Scientist: What stands out on this target, a globin domain-containing protein from Phenylobacterium, is a tyrosine in a loop, beside a helix offering both greasy and polar side chains. I have a 71-residue minibinder set against it.
The target sequence: MADRGLVVWSLERVGELHGDPTPQVYARLFAASPELEGMFLLDRQGAARGAMLGHVIDTLIDLAGPKAYGANMIYAEMTNHQGLGVPPAQFVTFFDVVRSVFRELLGAEWTAEVDEAWDDTLRDVKSIVAKVEAAQAAA
The starting binder: MKYRYDVSVVVNDNGKIKAYTYYFELDEEIPETVMKDFIGKDGKITFIIIRIYYEDEDGDLQAKSFYRQLQ
How does the binder meet that tyrosine?

Colleague: The tyrosine is target Tyr69. Binder Tyr67, Phe47 and Gln69 all pack on it, and Tyr67 also hydrogen-bonds to it. All four binder strands contribute to the interface. Structures and outcomes here are computed, not measured: a model scores predicted interfaces, and whether any design really binds is unknown.

Scientist: The starting binder is the first template, then. Tell me whether Asp6Asn + Ser8Glu + Tyr67Phe gains or loses affinity; the first two sit on strand 1, the third on strand 4.

Colleague: It is predicted to lose affinity, by a large margin, so the template stays. Tyr67 packs on target His55, Asp58, Tyr69 and Met73, with hydrogen bonds to Asp58 and Tyr69. Phe67 keeps most of the packing but neither bond, probably because it lacks the hydroxyl. Asn6 still bonds to target Asn80, while Glu8 only packs there, where Ser8 had bonded.

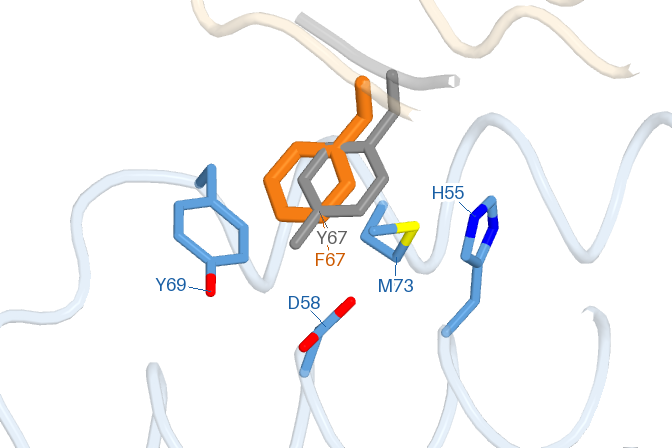
Tyr67Phe with target His55, Asp58, Tyr69 and Met73; in the close-ups the old side chain is gray, the new one orange and the target blue. Here and below, any dashes link polar atoms that lie close in one sampled model; the description keeps to bonds found in a majority of the models.

Scientist: Characterise the binding outcome of Glu55Leu + Tyr67Leu, on strands 3 and 4.

Colleague: Strongly impaired binding, by prediction; the template is unchanged. Glu55 has no steady contact to lose, and Leu55 only grazes target Leu42. At 67, leucine keeps just a light touch on Met73. The likely cost is the tyrosine's ring and hydroxyl together, though the round doesn't separate the two swaps.

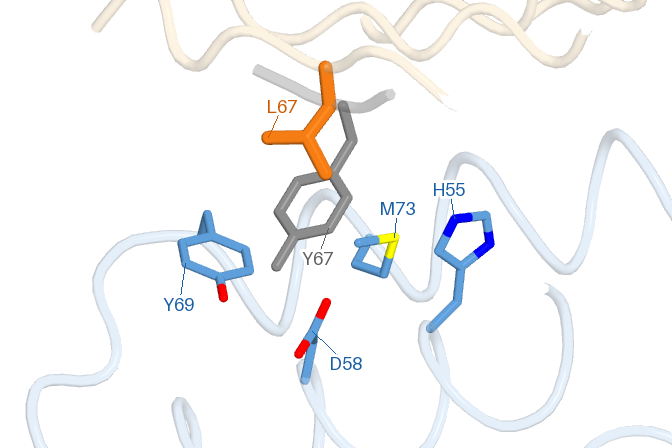
Tyr67Leu, with target His55, Asp58, Tyr69 and Met73.

Scientist: Suppose someone swapped in Asn14Asp + Arg51Tyr, one in a loop and one on strand 3. Would that be an upgrade?

Colleague: Yes, a predicted upgrade, and both swaps enter the template. Residue 14 has no steady target contact before or after. Arg51 makes a salt bridge with target Glu77; Tyr51 gives that up but packs on Ala51, Met52, His55 and Glu77, and hydrogen-bonds to the last two. An aromatic ring with a polar end plausibly suits this mixed patch. Nearby, binder Tyr23 gains hydrogen bonds to Asn80 as Asp6 loses its own.

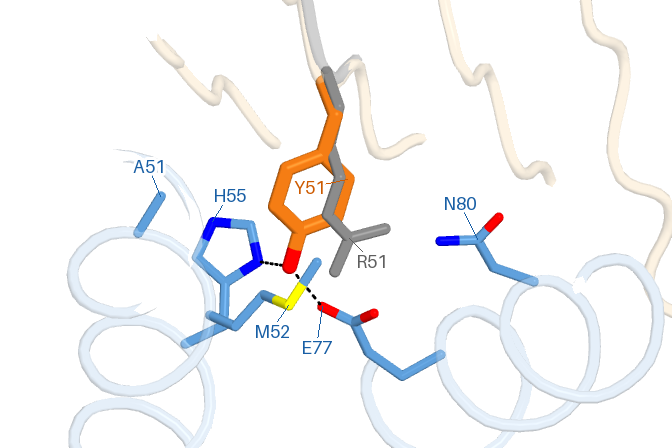
Arg51Tyr, with target Ala51, Met52, His55, Glu77 and Asn80.

Scientist: On that new template, does Thr21Gly + Leu61Ile gain or lose affinity?

Colleague: The model expects it to lose affinity, so neither swap is kept. Thr21 packs on target Thr79 and Asn80 and hydrogen-bonds to Asn80's backbone; Gly21 merely brushes Thr79, presumably because it has no side chain to offer. Ile61 keeps Leu42 but drops Asp43. Tyr23 also loses its contacts with Asn80 and Leu84.

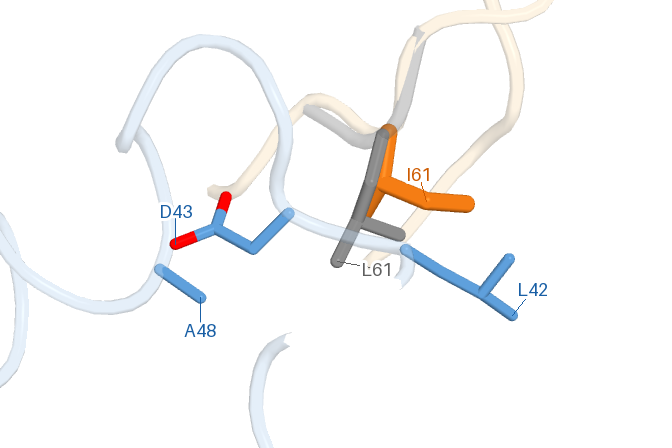
Leu61Ile, with target Leu42, Asp43 and Ala48.

Scientist: And the binding outcome of Tyr51Asn + Gln69Glu?

Colleague: Severely impaired, as predicted, and the template holds. Asn51 retains only a faint touch on target His55, probably because it is too small to replace the tyrosine's packing. Glu69 still packs on Tyr69 but loses Gln69's hydrogen bond to Asn72. The two losses come together, so they can't be ranked.

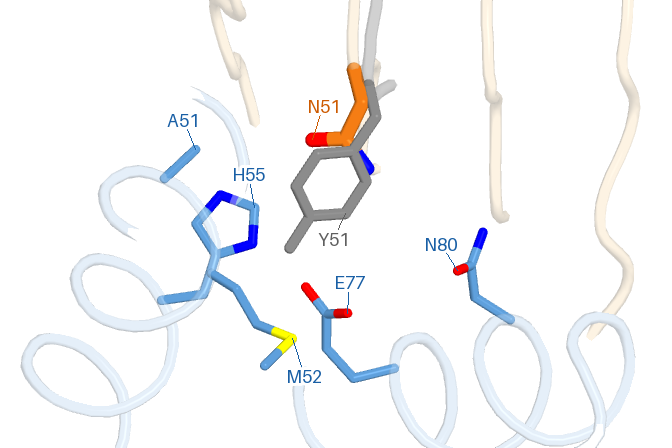
Tyr51Asn, with target Ala51, Met52, His55, Glu77 and Asn80.

Scientist: Would Ala63Val + Tyr67Leu, both on strand 4, be an upgrade?

Colleague: No, a predicted downgrade; the template stays. Val63 packs on target Ala47 but no longer on Ala48. Leu67 lightly touches His55 and Met73 and makes no hydrogen bonds, as expected of a purely greasy side chain. Whether Val63 helps or hurts by itself is hidden here.

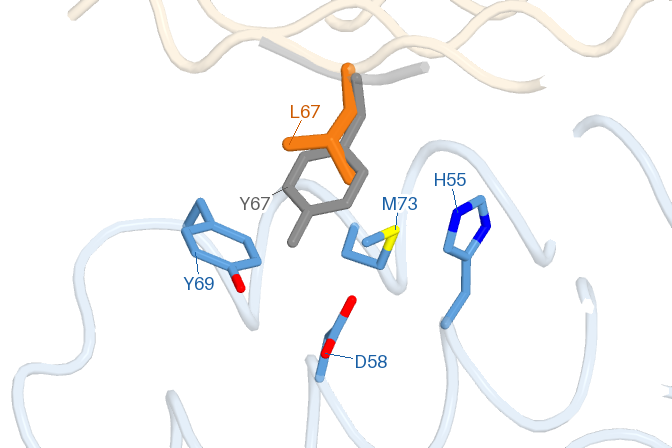
Tyr67Leu, with target His55, Asp58, Tyr69 and Met73.

Scientist: Does Ser8Glu + Ile17Tyr gain or lose affinity?

Colleague: It loses affinity in the prediction, and the template is kept. Ser8 packs on target Ala76. Glu8 instead packs on and hydrogen-bonds to Asn80, but it sits close to Glu77, and that like charge may count against it. Tyr17 still packs on Tyr75 and adds a hydrogen bond from its own backbone.

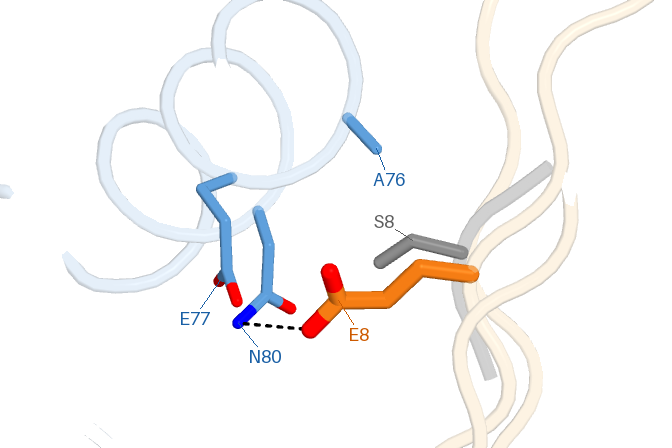
Ser8Glu, with target Ala76, Glu77 and Asn80.

Scientist: Characterise Asp6Gln + Ser8Met + Ala19Gln, across strands 1 and 2.

Colleague: Impaired binding is predicted, so nothing carries forward. Yet Gln6 gains a hydrogen bond to target Asn80, Met8 trades Ala76 for Asn80, and Gln19 packs on Tyr75 and Ala76 as well as Thr79. Elsewhere, Val10 loses Asn72 and Thr21 loses its bond to Asn80's backbone. These mixed contacts don't clearly explain the result.

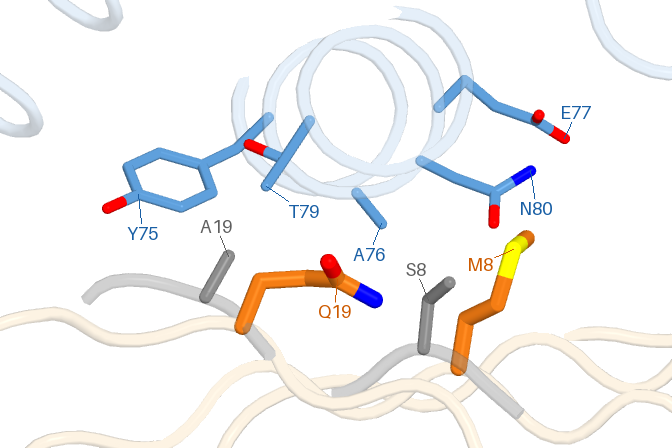
Ala19Gln and Ser8Met, with target Tyr75, Ala76, Glu77, Thr79 and Asn80.

Scientist: Suppose someone swapped in Phe47Glu + Asp60Asn, on strands 3 and 4. An upgrade?

Colleague: No, a large downgrade by prediction; the template stands. Phe47 packs on target Tyr69, Asn72, Met73 and Ala76, while Asp60 forms a salt bridge with Arg44. With the swaps, the model can't place the binder reliably, so there are no new contacts to interpret. A charged glutamate in place of a greasy ring is a plausible culprit, but the round doesn't isolate it.

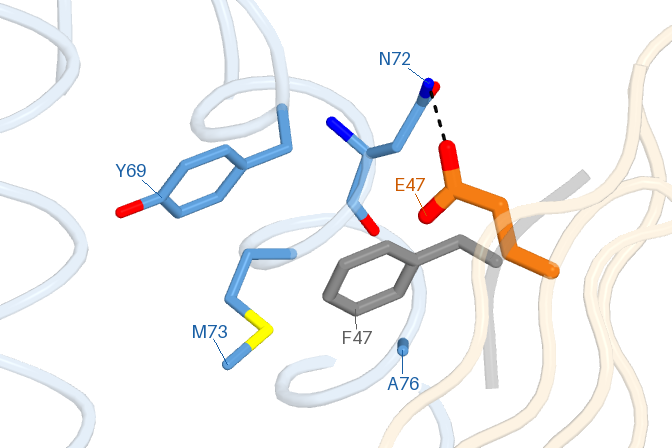
Phe47Glu, with target Tyr69, Asn72, Met73 and Ala76.

Scientist: Does Ile49Leu + Ala63Val gain or lose affinity?

Colleague: It is predicted to gain affinity, and both swaps join the template. Leu49 packs on the same target residues as Ile49: Met73, Ala76 and Glu77. Val63 keeps Ala47 and Ala48. A few neighbouring contacts even disappear, including Tyr51's on Ala51, so the contacts don't explain the gain.

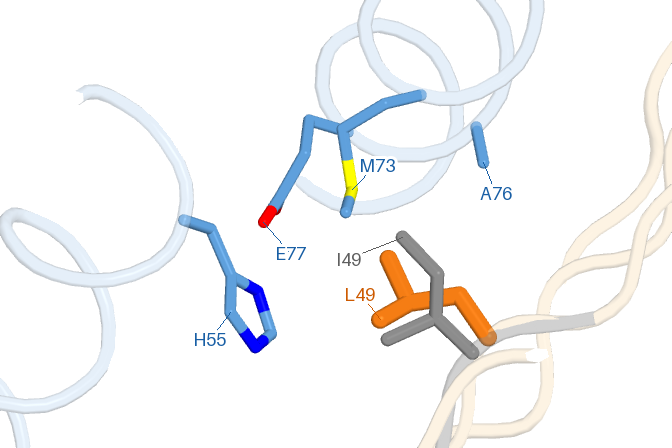
Ile49Leu, with target His55, Met73, Ala76 and Glu77.

Scientist: From this template, what is the outcome of Ile17Val + Thr21Leu, both on strand 2?

Colleague: Impaired binding, the model predicts, and the template is unchanged. Val17 still packs on target Tyr75. Leu21 only skims Thr79, Asn80 and Gly83, and it can't make Thr21's hydrogen bond to Asn80's backbone, a likely part of the cost. Tyr23 loses its contacts with Asn80 and Leu84 too.

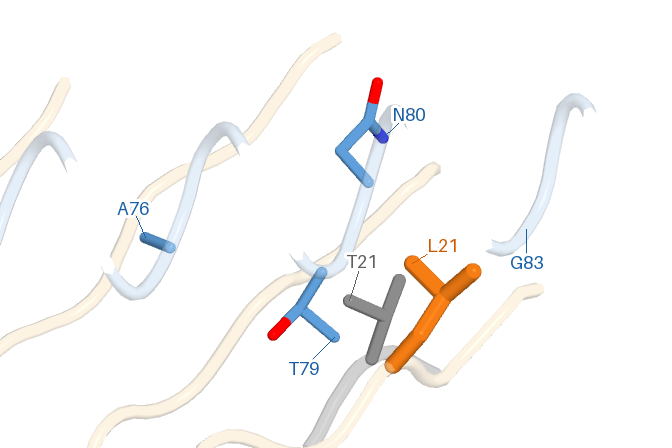
Thr21Leu, with target Ala76, Thr79, Asn80 and Gly83.

Scientist: Would Tyr67Asn + Gln69Phe be an upgrade?

Colleague: No, a steep downgrade in the prediction, and the template remains. Asn67 packs only on target Met73, without the hydrogen bonds to Asp58 and Tyr69. Phe69 still packs on Tyr69 but loses the bond to Asn72, as a side chain with no polar group would. Binder Thr46 picks up a bond to Asn72, evidently not enough to compensate.

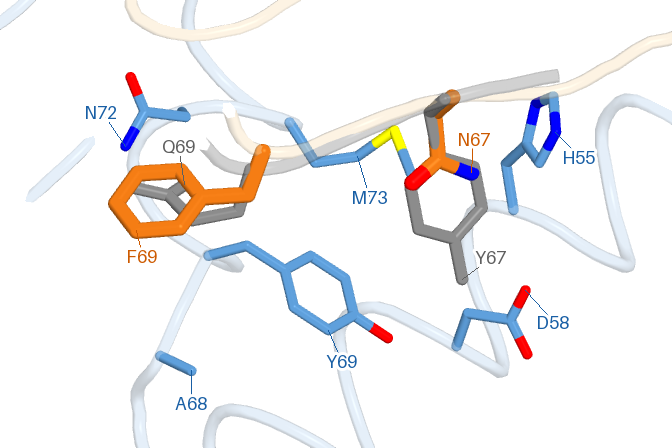
Tyr67Asn and Gln69Phe, with target His55, Asp58, Ala68, Tyr69, Asn72 and Met73.

Scientist: Does Lys18Ser + Tyr20Lys + Tyr23Arg, all on strand 2, gain or lose affinity?

Colleague: A gain in affinity is predicted, and all three swaps are carried forward. Residue 18 has no steady contact either way, and residue 20 only grazes target Thr79 in both versions. Arg23 keeps Tyr23's hydrogen bonds to Asn80 and its backbone, plus packing on Leu84, but drops Gly83. Contacts this similar leave the gain unexplained.

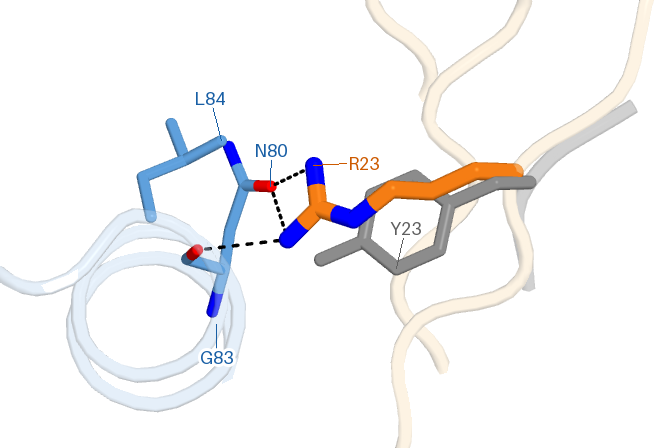
Tyr23Arg, with target Asn80, Gly83 and Leu84.

Scientist: Characterise Ile17Leu + Gln62Pro + Tyr67Leu on the updated template.

Colleague: Badly impaired binding, by prediction; no swap is kept. Leu17 still packs on target Tyr75, and Pro62 gives up only a slight touch on Ala47. Leu67 packs on Met73 but loses His55, Tyr69 and both hydrogen bonds, probably a major cost, since leucine has no polar group. Any effect of the proline on the strand can't be separated out.

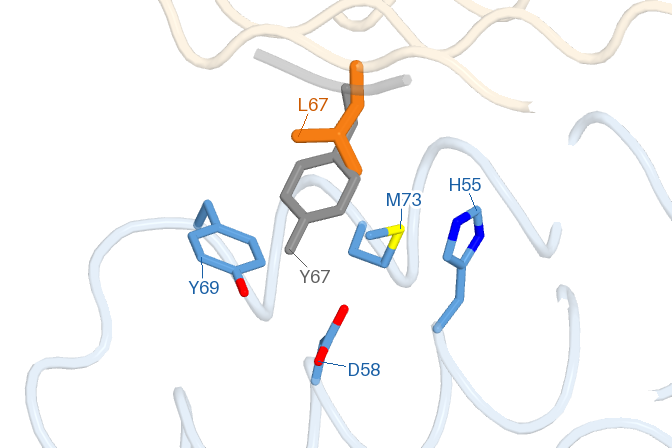
Tyr67Leu, with target His55, Asp58, Tyr69 and Met73.

Scientist: Suppose someone swapped in Ala19Ile + Ser65Thr. An upgrade?

Colleague: No, the prediction is a downgrade, and the template stays. Ile19 packs on target Tyr75 and Thr79 just as Ala19 does, and Thr65 keeps the hydrogen bond to His55 while adding packing. The losses are elsewhere: Val10 from Asn72, and Thr21 from Asn80's backbone. Bulkier side chains may disturb their neighbours, but the contacts don't prove it.

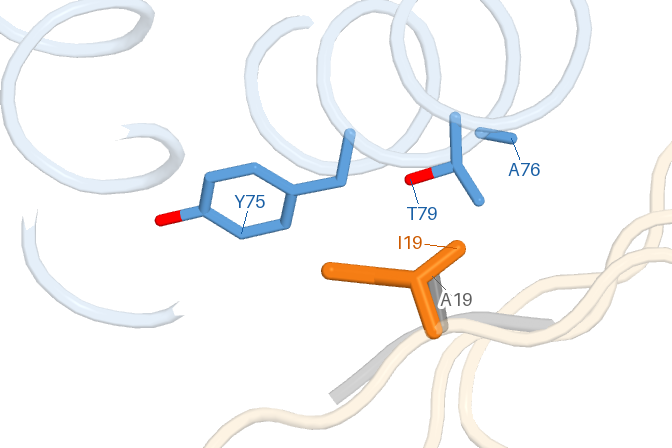
Ala19Ile, with target Tyr75, Ala76 and Thr79.

Scientist: And Arg23Ile + Tyr51Phe: gain or loss?

Colleague: A predicted loss of affinity, so the template is kept. Ile23 has no steady contact where Arg23 had bonded to target Asn80. Phe51 still packs on His55 and Glu77 but loses Met52 and both hydrogen bonds. The missing polar contacts probably matter, though their shares are unknown.

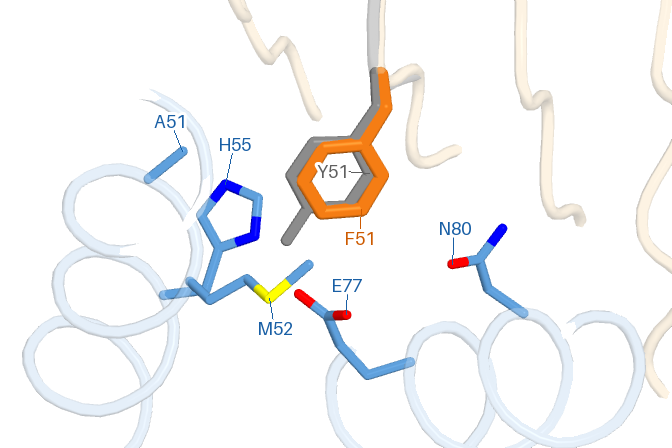
Tyr51Phe, with target Ala51, Met52, His55, Glu77 and Asn80.

Scientist: Which design stands at the end?

Colleague: The template from the Lys18Ser + Tyr20Lys + Tyr23Arg round is the overall best, predicted to bind far better than the start. It also carries Asn14Asp, Arg51Tyr, Ile49Leu and Ala63Val.
The final binder: MKYRYDVSVVVNDDGKISAKTYRFELDEEIPETVMKDFIGKDGKITFILIYIYYEDEDGDLQVKSFYRQLQ

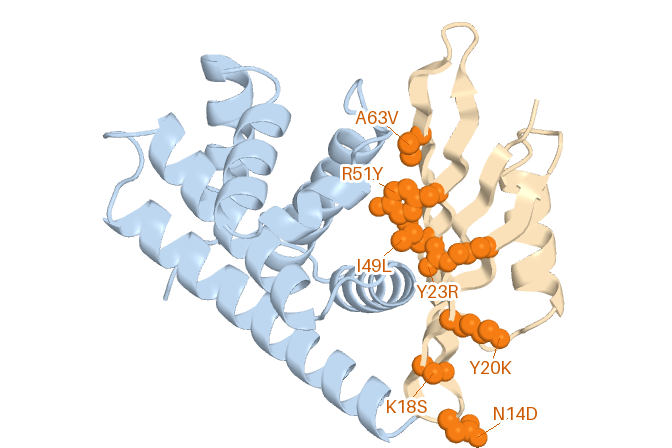
The whole final complex, target pale blue and binder pale orange, with side chains that differ from the start as orange spheres.

Scientist: So what does this target want from a binder?

Colleague: The predictions favor tyrosine at 67, to pack around target Tyr69 and Met73 and hydrogen-bond to Asp58 and Tyr69. Phenylalanine, leucine and asparagine there all sit in losing rounds, though always with other swaps. They also favor tyrosine at 51, facing His55 and Glu77, over the arginine, asparagine and phenylalanine tried, with the same caution.

Near Asn80, keep side chains that can hydrogen-bond: threonine at 21, and arginine at 23, where tyrosine also makes the bonds. Gln69 does a similar job at Asn72. Phe47 supplies greasy packing in the middle, and Leu49 with Val63 is favored as a pair.

Avoid trading these polar contacts for purely greasy side chains, putting glutamate at 8 near Glu77, or replacing Phe47 with a charge. Extra contacts alone are no guide: bulkier residues at 19 kept or added packing, yet their rounds were predicted to lose.